The target is the YxjI protein from Ligilactobacillus.

Target sequence: MKMRSLYINYETLRRNDSALIVRNCNHQVQYLVNGQWGNQLGKITVNSLYGDELLAINQLTAGKIQRFEITCDHHQISTFRRILNNYDHPLYLKKMHWLIWGNQRQLKYRAFELYRPVMKTQITTTVPKLLEIKVNHQADESIVCGIIALLNYWALLDEQLLNPDLTKLFQQHNQNELA

Starting binder sequence: MSAAETLREFAENPDGDLDDLIEALVEELYFNPESTLADEAVESYSKDRDELRRFVRRIREFAEES

The predicted pose of the binder on its target:
């Protein structure tokens, strides 16, 4: 019932060159979050410590309005969309009724299930810096981690910290595709 | 179709999909927090009117914080 805190090393988020390791307040690994980069529509997976895929977020379309789905056990539990050039545009997750709002530059987000808080994030003032993710219900943790990873990828792309090949992940390009 | 066009349709046809209504409200109010189309759609909608009014208020609060 109490809000739980999860942590991701901030430098790992900034590098974006390996899986994100999500730890609890006792430094124990809880989730691994992987992004699929490069030559196809984007995909994010959230896995348990034991390798079980708990959640996937799949990009369904490219273009000005990008559509995504969230799946669990190959069952779609939500869809949402992003409009490019709206860096702080809120996300609305259909079926789940989650509104996610925040500041991309600070990775400071809040989510509400229509009427109730779901989660909030902030970057800590500790050394090392961590992204702190507070989640109201343990059942929502994998979904929150997947969404936060996606929001981080968008933040990196918008800051242009990724090379041009990584930017192609969200533009539906691949090495062999000619328009 | 634009968020505004979607909200006009809800004002005329108040039994549409709740998720489509909410998605349109979020998009319209993000760009136009004082939108009367949003209020009209919520007042016309067949269910959950009190919840939708609170939701609209929350979105407007977020827009003011930006």
């Amino acid at each position: 019932m109490k809000m739980r805190s999860l942590y991701i090393n901030y430098e790992t988020l900034r590098r974006n060159d390996s899986a994100l390791i999500v730890r609890n307040c006792n430094h124990q690994v809880q989730y691994l979050v992987n992004g699929q980069w490069g030559n196809q529509l984007g995909k994010i997976t959230v896995n348990s410590l034991y390798g079980d895929e708990l959640l996937a977020i799949n990009q369904l379309t490219a273009g000005k309005i990008q559509r995504f789905e969230i799946t669990c056990d190959h069952h779609q539990i939500s869809t949402f969309r992003r409009i490019l050039n709206n860096y702080d545009h809120p996300l609305y997750l259909k079926k789940m009724h989650w509104l996610i709002w925040g500041n991309q530059r600070q990775l400071k987000y809040r989510a509400f299930e229509l009427y109730r808080p779901v989660m909030k994030t902030q970057i800590t003032t500790t050394v090392p810096k961590l992204l702190e993710i507070k989640v109201n219900h343990q059942a929502d943790e994998s979904i929150v981690c997947g969404i936060i990873a996606l929001l981080n990828y968008w933040a990196l792309l918008d800051e242009q910290l990724l090379n041009p090949d990584l930017t192609k992940l969200f533009q539906q390009h691949n090495q062999n595709e000619l328009a | 179709m634009s968020a505004a066009e979607t909200l006009r349709e809800f004002a005329e046809n108040p039994d549409g999909d709740l998720d489509d209504l909410i998605e349109a409200l979020v998009e319209e109010l993000y760009f136009n927090p004082e939108s009367t189309l949003a209020d009209e759609a919520v007042e016309s909608y067949s269910k959950d009117r009190d919840e939708l009014r609170r939701f609209v208020r929350r979105i407007r609060e977020f827009a003011e914080e930006s």

All structures here are computed, and every effect on binding is a prediction drawn from them rather than a measurement.

The first step puts lysine in place of Phe55 and proline in place of Glu65, both in binder helix 4. Phe55 lies against target Leu99 and Leu114, and Glu65 forms a salt bridge with target Arg110. Predicted affinity is essentially unchanged, and the starting design remains the parent. Lys55 only grazes target His97 and Leu114, and Pro65 has no lasting contact. New interactions elsewhere, including a salt bridge from binder Glu23 to target Arg67, may offset the losses.

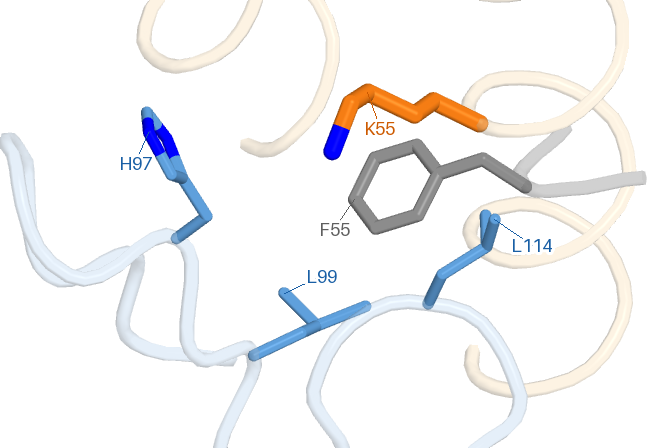
Lysine in place of binder Phe55 near target His97, Leu99 and Leu114, with the old side chain gray, the new one orange and target residues blue. The close-ups each come from a single predicted structure, whose polar contacts are dashed; the discussion ignores those that don't recur across predictions.

The second step tests leucine in place of Ile22, a residue of binder helix 2 that rests on target Tyr92. The variant outperforms the parent in silico by a wide margin and replaces it. Leu22 keeps the Tyr92 contact and also reaches target His97 and Leu114, while binder Glu23 and Val26 settle against Tyr92. Leucine branches farther from the backbone than isoleucine, which probably lets the same volume fill this site better.

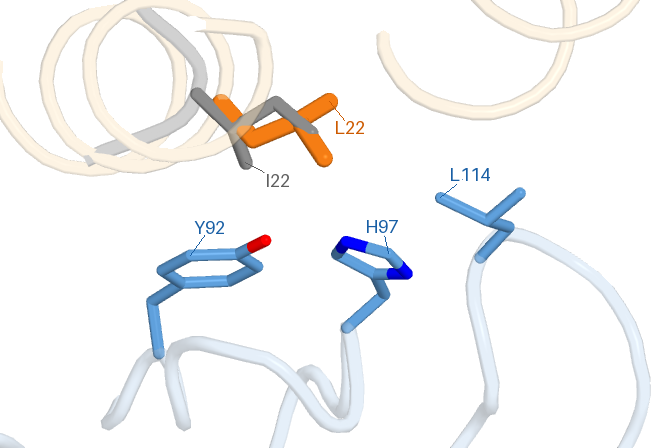
Leucine in place of binder Ile22, with target Tyr92, His97 and Leu114.

Next come asparagine in place of Asp19 and leucine in place of Asp20, in binder helix 2. Asp19 hydrogen-bonds to target Tyr92, His97 and the Lys95 backbone and sits against Tyr92 and Lys94, while Asp20 forms a salt bridge with Lys94. Predicted affinity falls sharply, and the parent is kept. The binder can no longer be placed reliably on the target. Removing negative charge beside the target lysines is a plausible cause, though the effects of the two changes cannot be separated.

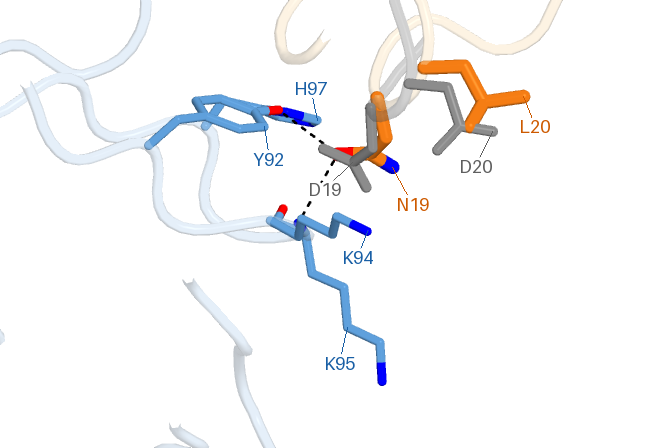
Asparagine and leucine in place of binder Asp19 and Asp20, with target Tyr92, Lys94, Lys95 and His97.

The fourth step combines tyrosine in place of Phe31, in binder helix 2, with glutamine in place of the terminal Ser66. In the parent, Phe31 leans on target His89 and Ser66 brushes target Trp101. The variant is expected to be a stronger binder, and both changes are carried forward. Tyr31 hydrogen-bonds to target Asn86, whereas Gln66 finds no consistent partner. Binder Glu27 trades its salt bridge with target Arg81 for a hydrogen bond to His89. The added hydroxyl may suit this polar target loop, but neither change is tested alone.

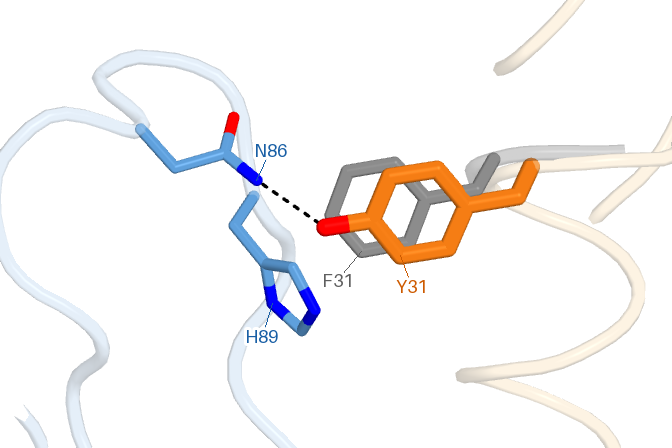
Tyrosine in place of binder Phe31, with target Asn86 and His89.

The fifth step introduces alanine in place of Ile59, which extends from binder helix 4 onto target Trp101. This is predicted to destabilize the complex, so Ile59 stays. Ala59 makes only glancing contact with target Leu99 and Trp101. A methyl group is probably too small to cover this hydrophobic surface.

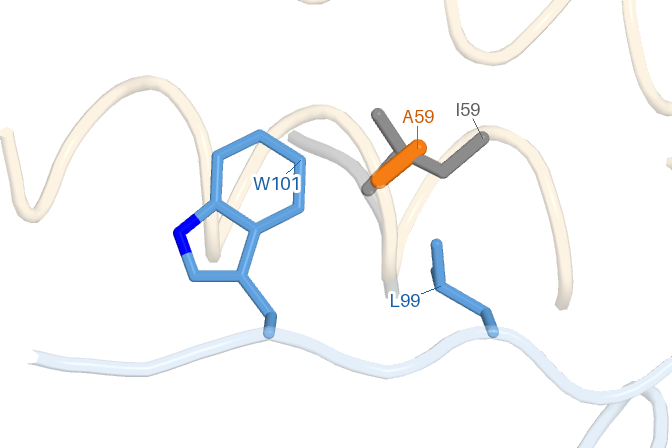
Alanine in place of binder Ile59, with target Leu99 and Trp101.

The sixth step places tyrosine in place of Phe62, a residue of binder helix 4 that contacts target Leu99, Trp101, Arg110 and Phe112. The variant matches the parent in silico and is not adopted. Tyr62 hydrogen-bonds to the target Trp101 backbone and lies against Trp101, Gly102 and Arg110, but leaves Leu99 and Phe112. The salt bridge from binder Glu65 to target Arg110 also disappears, so gains and losses may cancel.

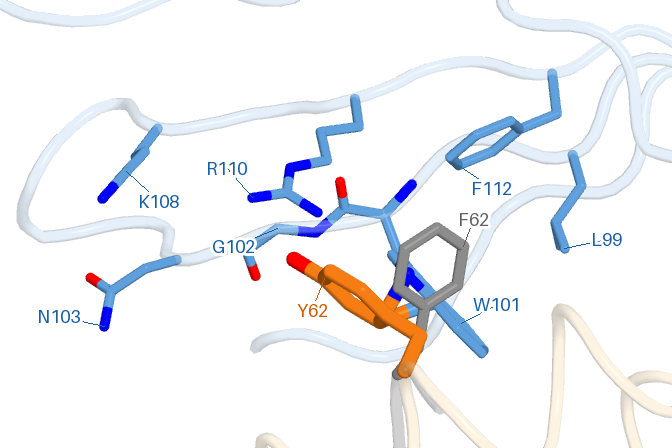
Tyrosine in place of binder Phe62, with target residues including Leu99, Trp101, Gly102, Arg110 and Phe112.

The same position then receives leucine in place of Phe62, removing the binder ring that spans target Leu99, Trp101, Arg110 and Phe112. Predicted affinity rises, and this design becomes the parent. Leu62 touches only target Trp101 and Phe112, and binder Glu51 gains a salt bridge with target Arg116. The reduced contact at position 62 does not itself explain the gain, but a smaller side chain may let helix 4 seat more comfortably.

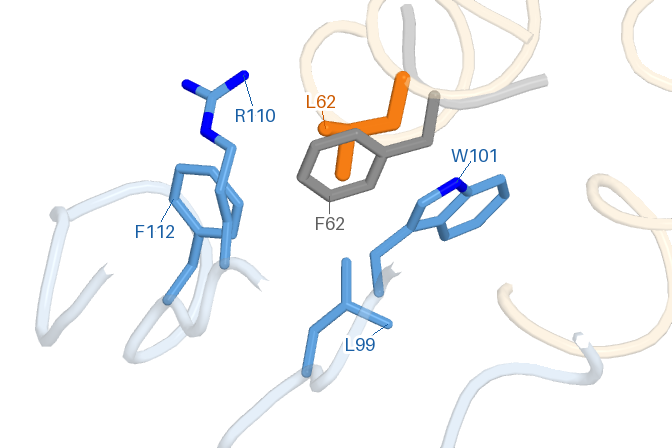
Leucine in place of binder Phe62, with target Leu99, Trp101, Arg110 and Phe112.

The eighth step pairs glycine in place of Leu18, in binder helix 2, with methionine in place of Glu51, in helix 4. Leu18 skims target His97. Glu51 rests on and hydrogen-bonds to target Tyr115, besides pairing with Arg116. The variant underperforms in silico and is set aside. Gly18 has no stable target contact, and Met51 lies against target Leu114 and Tyr115 without the polar bonds. Binder Leu22 loses target His97, and binder Arg58 no longer rests on Tyr115. Either the lost salt bridge or glycine's tendency to loosen a helix could be responsible.

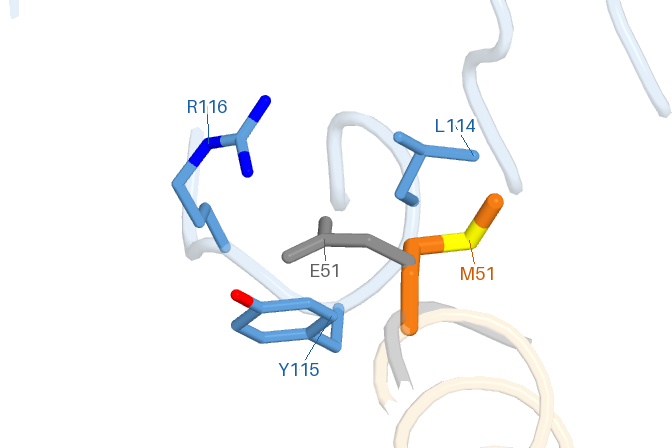
Methionine in place of binder Glu51, with target Leu114, Tyr115 and Arg116.

The ninth step tries leucine in place of Tyr30 in binder helix 2. The tyrosine hydrogen-bonds to target Asn86 and nestles among Asn86, His89, Pro90 and Trp101. A weaker binder is expected, and the parent stands. Leu30 retains target His89, Pro90 and Trp101 but loses Asn86. Other contacts lapse too, including binder Asp20 with target Lys94 and binder Val26 with target Tyr92. Tyrosine's reach and hydroxyl probably help hold helix 2 in position.

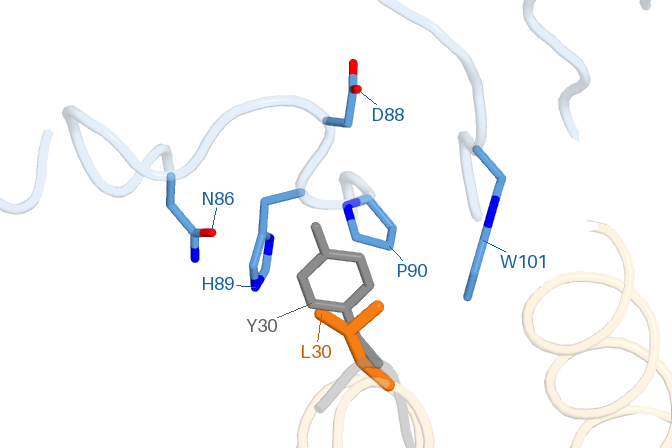
Leucine in place of binder Tyr30, with target Asn86, Asp88, His89, Pro90 and Trp101.

The tenth step has valine in place of Leu22, the binder residue that meets target Tyr92, His97 and Leu114. Predicted affinity falls, so leucine is retained. Val22 still touches Tyr92 and Leu114 but misses His97, and binder Val26 loses Tyr92. Like the original isoleucine, valine branches close to the backbone and appears to lack the reach this site needs.

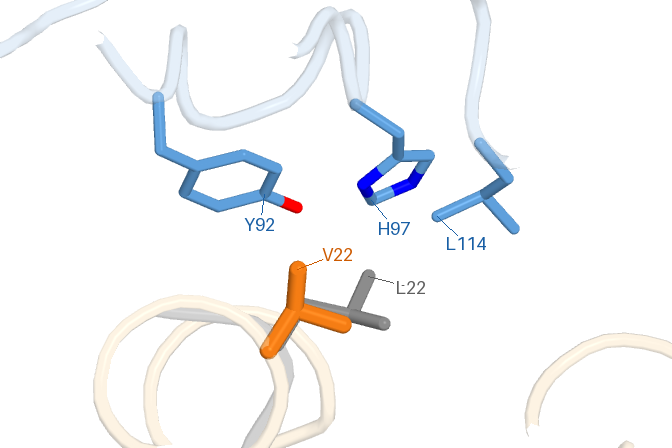
Valine in place of binder Leu22, with target Tyr92, His97 and Leu114.

Histidine in place of Leu22 follows, again altering the binder's contact with target Tyr92, His97 and Leu114. The change is predicted to destabilize the complex severely and is discarded. No dependable binding arrangement emerges, so new contacts cannot be assigned. A rigid, polar ring is probably a poor fit for a site that accommodates a branched hydrocarbon.

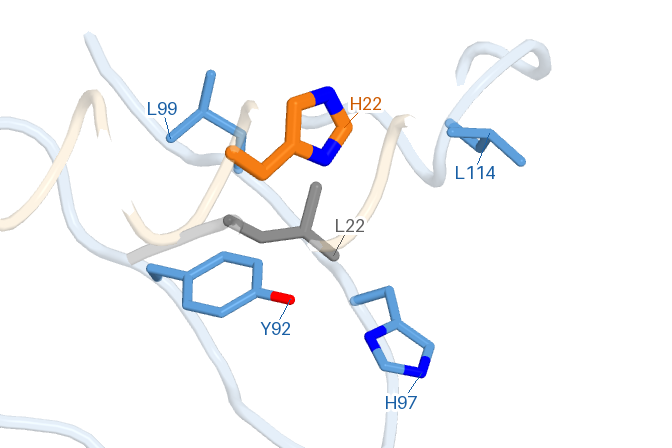
Histidine in place of binder Leu22, with target Tyr92, His97, Leu99 and Leu114.

The twelfth step examines glutamate in place of Tyr30, whose ring links the binder to target Asn86, His89, Pro90 and Trp101. The variant is expected to be a much weaker binder, and Tyr30 is kept. The binder shifts on the target, and Glu30 touches only His89. Even the distant salt bridge from binder Glu51 to target Arg116 breaks. A charged carboxylate probably cannot supply the nonpolar packing against Pro90 and Trp101 that leucine preserves.

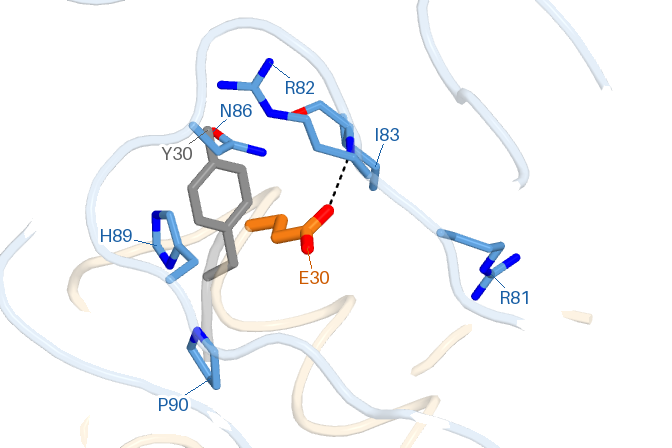
Glutamate in place of binder Tyr30, with the old binder overlaid on the new pose and target residues including Arg81, Asn86, His89 and Pro90.

The thirteenth step sets glutamate in place of Thr36, a residue of binder helix 3 with no persistent target contact. Predicted affinity holds steady, and the parent is unchanged. Glu36 likewise stays clear of the target, which likely explains why the added charge matters little.

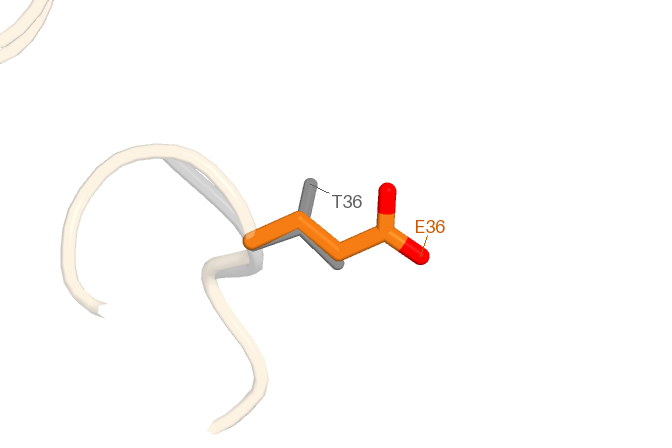
Glutamate in place of binder Thr36, with no target residue close enough to be drawn.

The fourteenth step joins phenylalanine in place of Tyr30 with valine in place of Phe55. Binder Tyr30 bonds to target Asn86 and contacts His89, Pro90 and Trp101, while binder Phe55 covers target Leu99 and Leu114. Together the changes underperform in silico, and neither is kept. Phe30 preserves the ring's contacts with His89, Pro90 and Trp101 but loses Asn86. Val55 reaches only Leu114, and binder Ile59 now meets Leu99. The missing hydroxyl, the smaller residue at 55, or both may account for the decline.

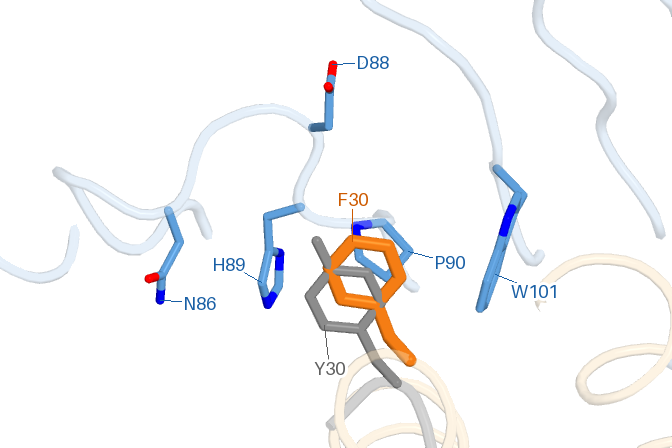
Phenylalanine in place of binder Tyr30, with target Asn86, Asp88, His89, Pro90 and Trp101.

The fifteenth step brings valine in place of Asp19 and phenylalanine in place of Arg58. Binder Asp19 hydrogen-bonds to target Tyr92, His97 and the Lys95 backbone. Arg58, in binder helix 4, lies along target Phe112 and Tyr115 and bonds to the Tyr115 backbone. Predicted affinity falls steeply, and the parent is retained. The binder adopts a different pose, with Val19 near target Trp101, Gly102, Asn103, Lys108 and Arg110, and Phe58 on target Tyr92 and Leu99. Neither new side chain can form hydrogen bonds, so the original orientation may lose its polar anchors, though the share of each change is unknown.

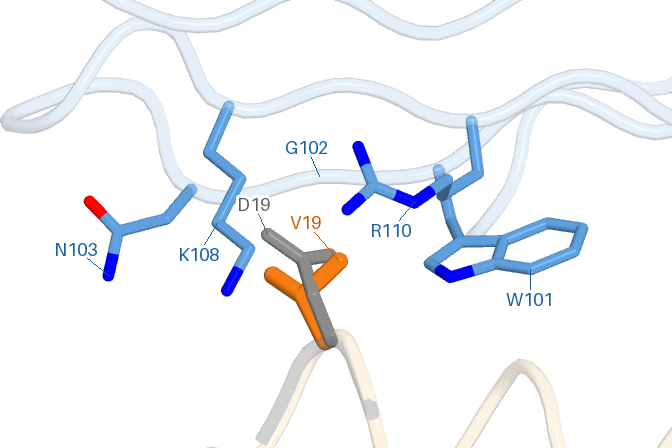
Valine in place of binder Asp19, with the old binder overlaid on the new pose and target Trp101, Gly102, Asn103, Lys108 and Arg110.

The sixteenth step uses proline in place of Glu65 on its own, altering the binder's salt-bridge partner for target Arg110. The change is predicted neither to stabilize nor to destabilize the complex appreciably, and Glu65 remains. Pro65 makes no sustained target contact, while the backbone of binder Leu62 gains a hydrogen bond to target Trp101. The salt bridge appears dispensable, and proline probably disturbs little so near the chain end.

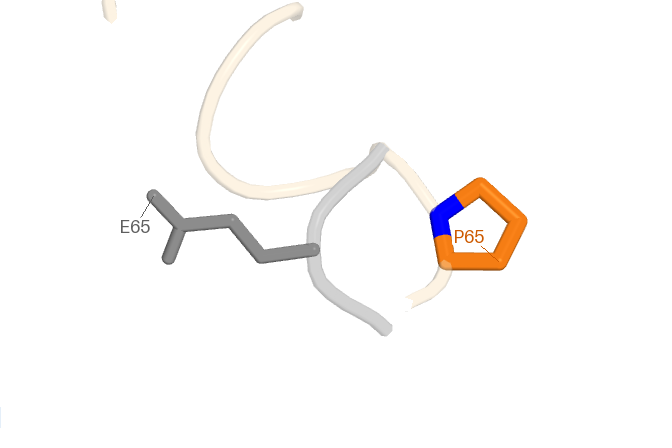
Proline in place of binder Glu65, with the old binder overlaid on the new pose and no target residue close enough to be drawn.

The seventeenth step isolates valine in place of Phe55, the binder residue over target Leu99 and Leu114. The variant is expected to be a weaker binder and is not carried forward. Val55 contacts target Leu114 and Tyr115, leaving Leu99 to binder Ile59, and binder Val26 loses target Tyr92. This change alone could therefore explain the fourteenth step, leaving the cost of Phe30 unresolved. Because lysine at 55 is tolerated in the first step, albeit in a different background, valine's shortness or poor helix propensity is a likelier cause than the missing ring.

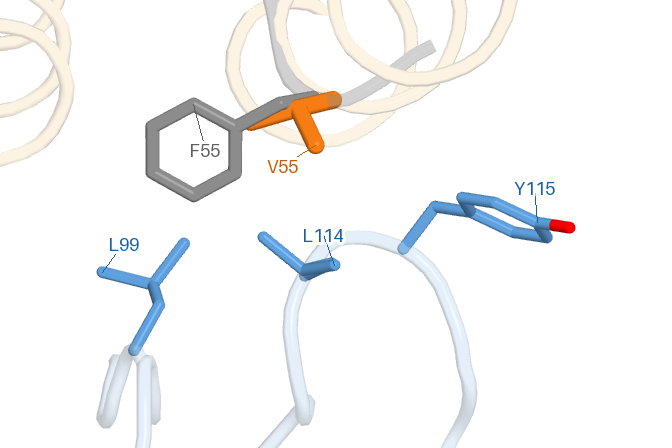
Valine in place of binder Phe55, with target Leu99, Leu114 and Tyr115.

The best design overall comes from the seventh step and carries Leu22, Tyr31, Leu62 and Gln66. It far outperforms the starting design in silico, and its interface is modeled with confidence. In this model, binder Gln66 also rests on target Trp101.

Final binder sequence: MSAAETLREFAENPDGDLDDLLEALVEELYYNPESTLADEAVESYSKDRDELRRFVRRIRELAEEQ

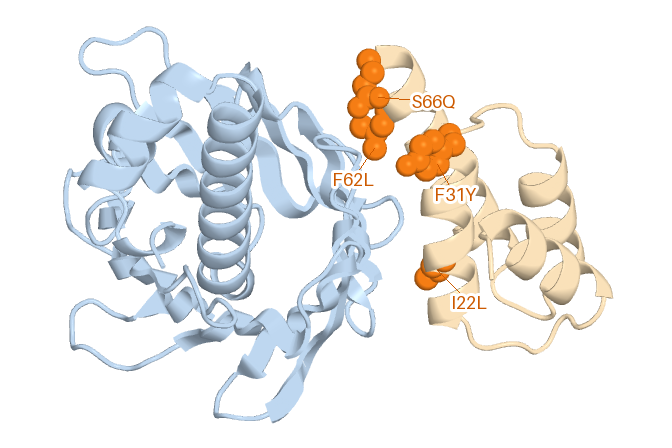
The whole final complex, with the target pale blue, the binder pale orange and side chains that differ from the start as orange spheres.

The predictions favor a binder whose helices 2 and 4 cover the target's exposed strands with well-fitted nonpolar side chains. Leucine at binder position 22, against target Tyr92, His97 and Leu114, gives the largest predicted gain, with Val26 packing nearby. Target Trp101 is best served by isoleucine rather than alanine at binder position 59, and by leucine rather than an aromatic ring at 62. Phenylalanine suits position 55 over target Leu99 and Leu114, although it may not be essential.

Around this core, the models favor polar partners. Tyrosines at binder positions 30 and 31 engage target Asn86 and His89, with the clearer evidence for Tyr30. Acidic binder residues 19, 20 and 23 face the region around target Lys94, and binder Glu51 and Arg58 hold target Tyr115, with Glu51 also reaching Arg116. Asp19, Asp20, Glu51 and Arg58 are altered only in paired changes, so their individual importance is uncertain. Binder positions 36 and 65 tolerate the changes tried. The predictions argue against valine or histidine at 22, leucine or especially glutamate at 30, valine at 55, and stripping the charge from Asp19 together with Asp20 or Arg58.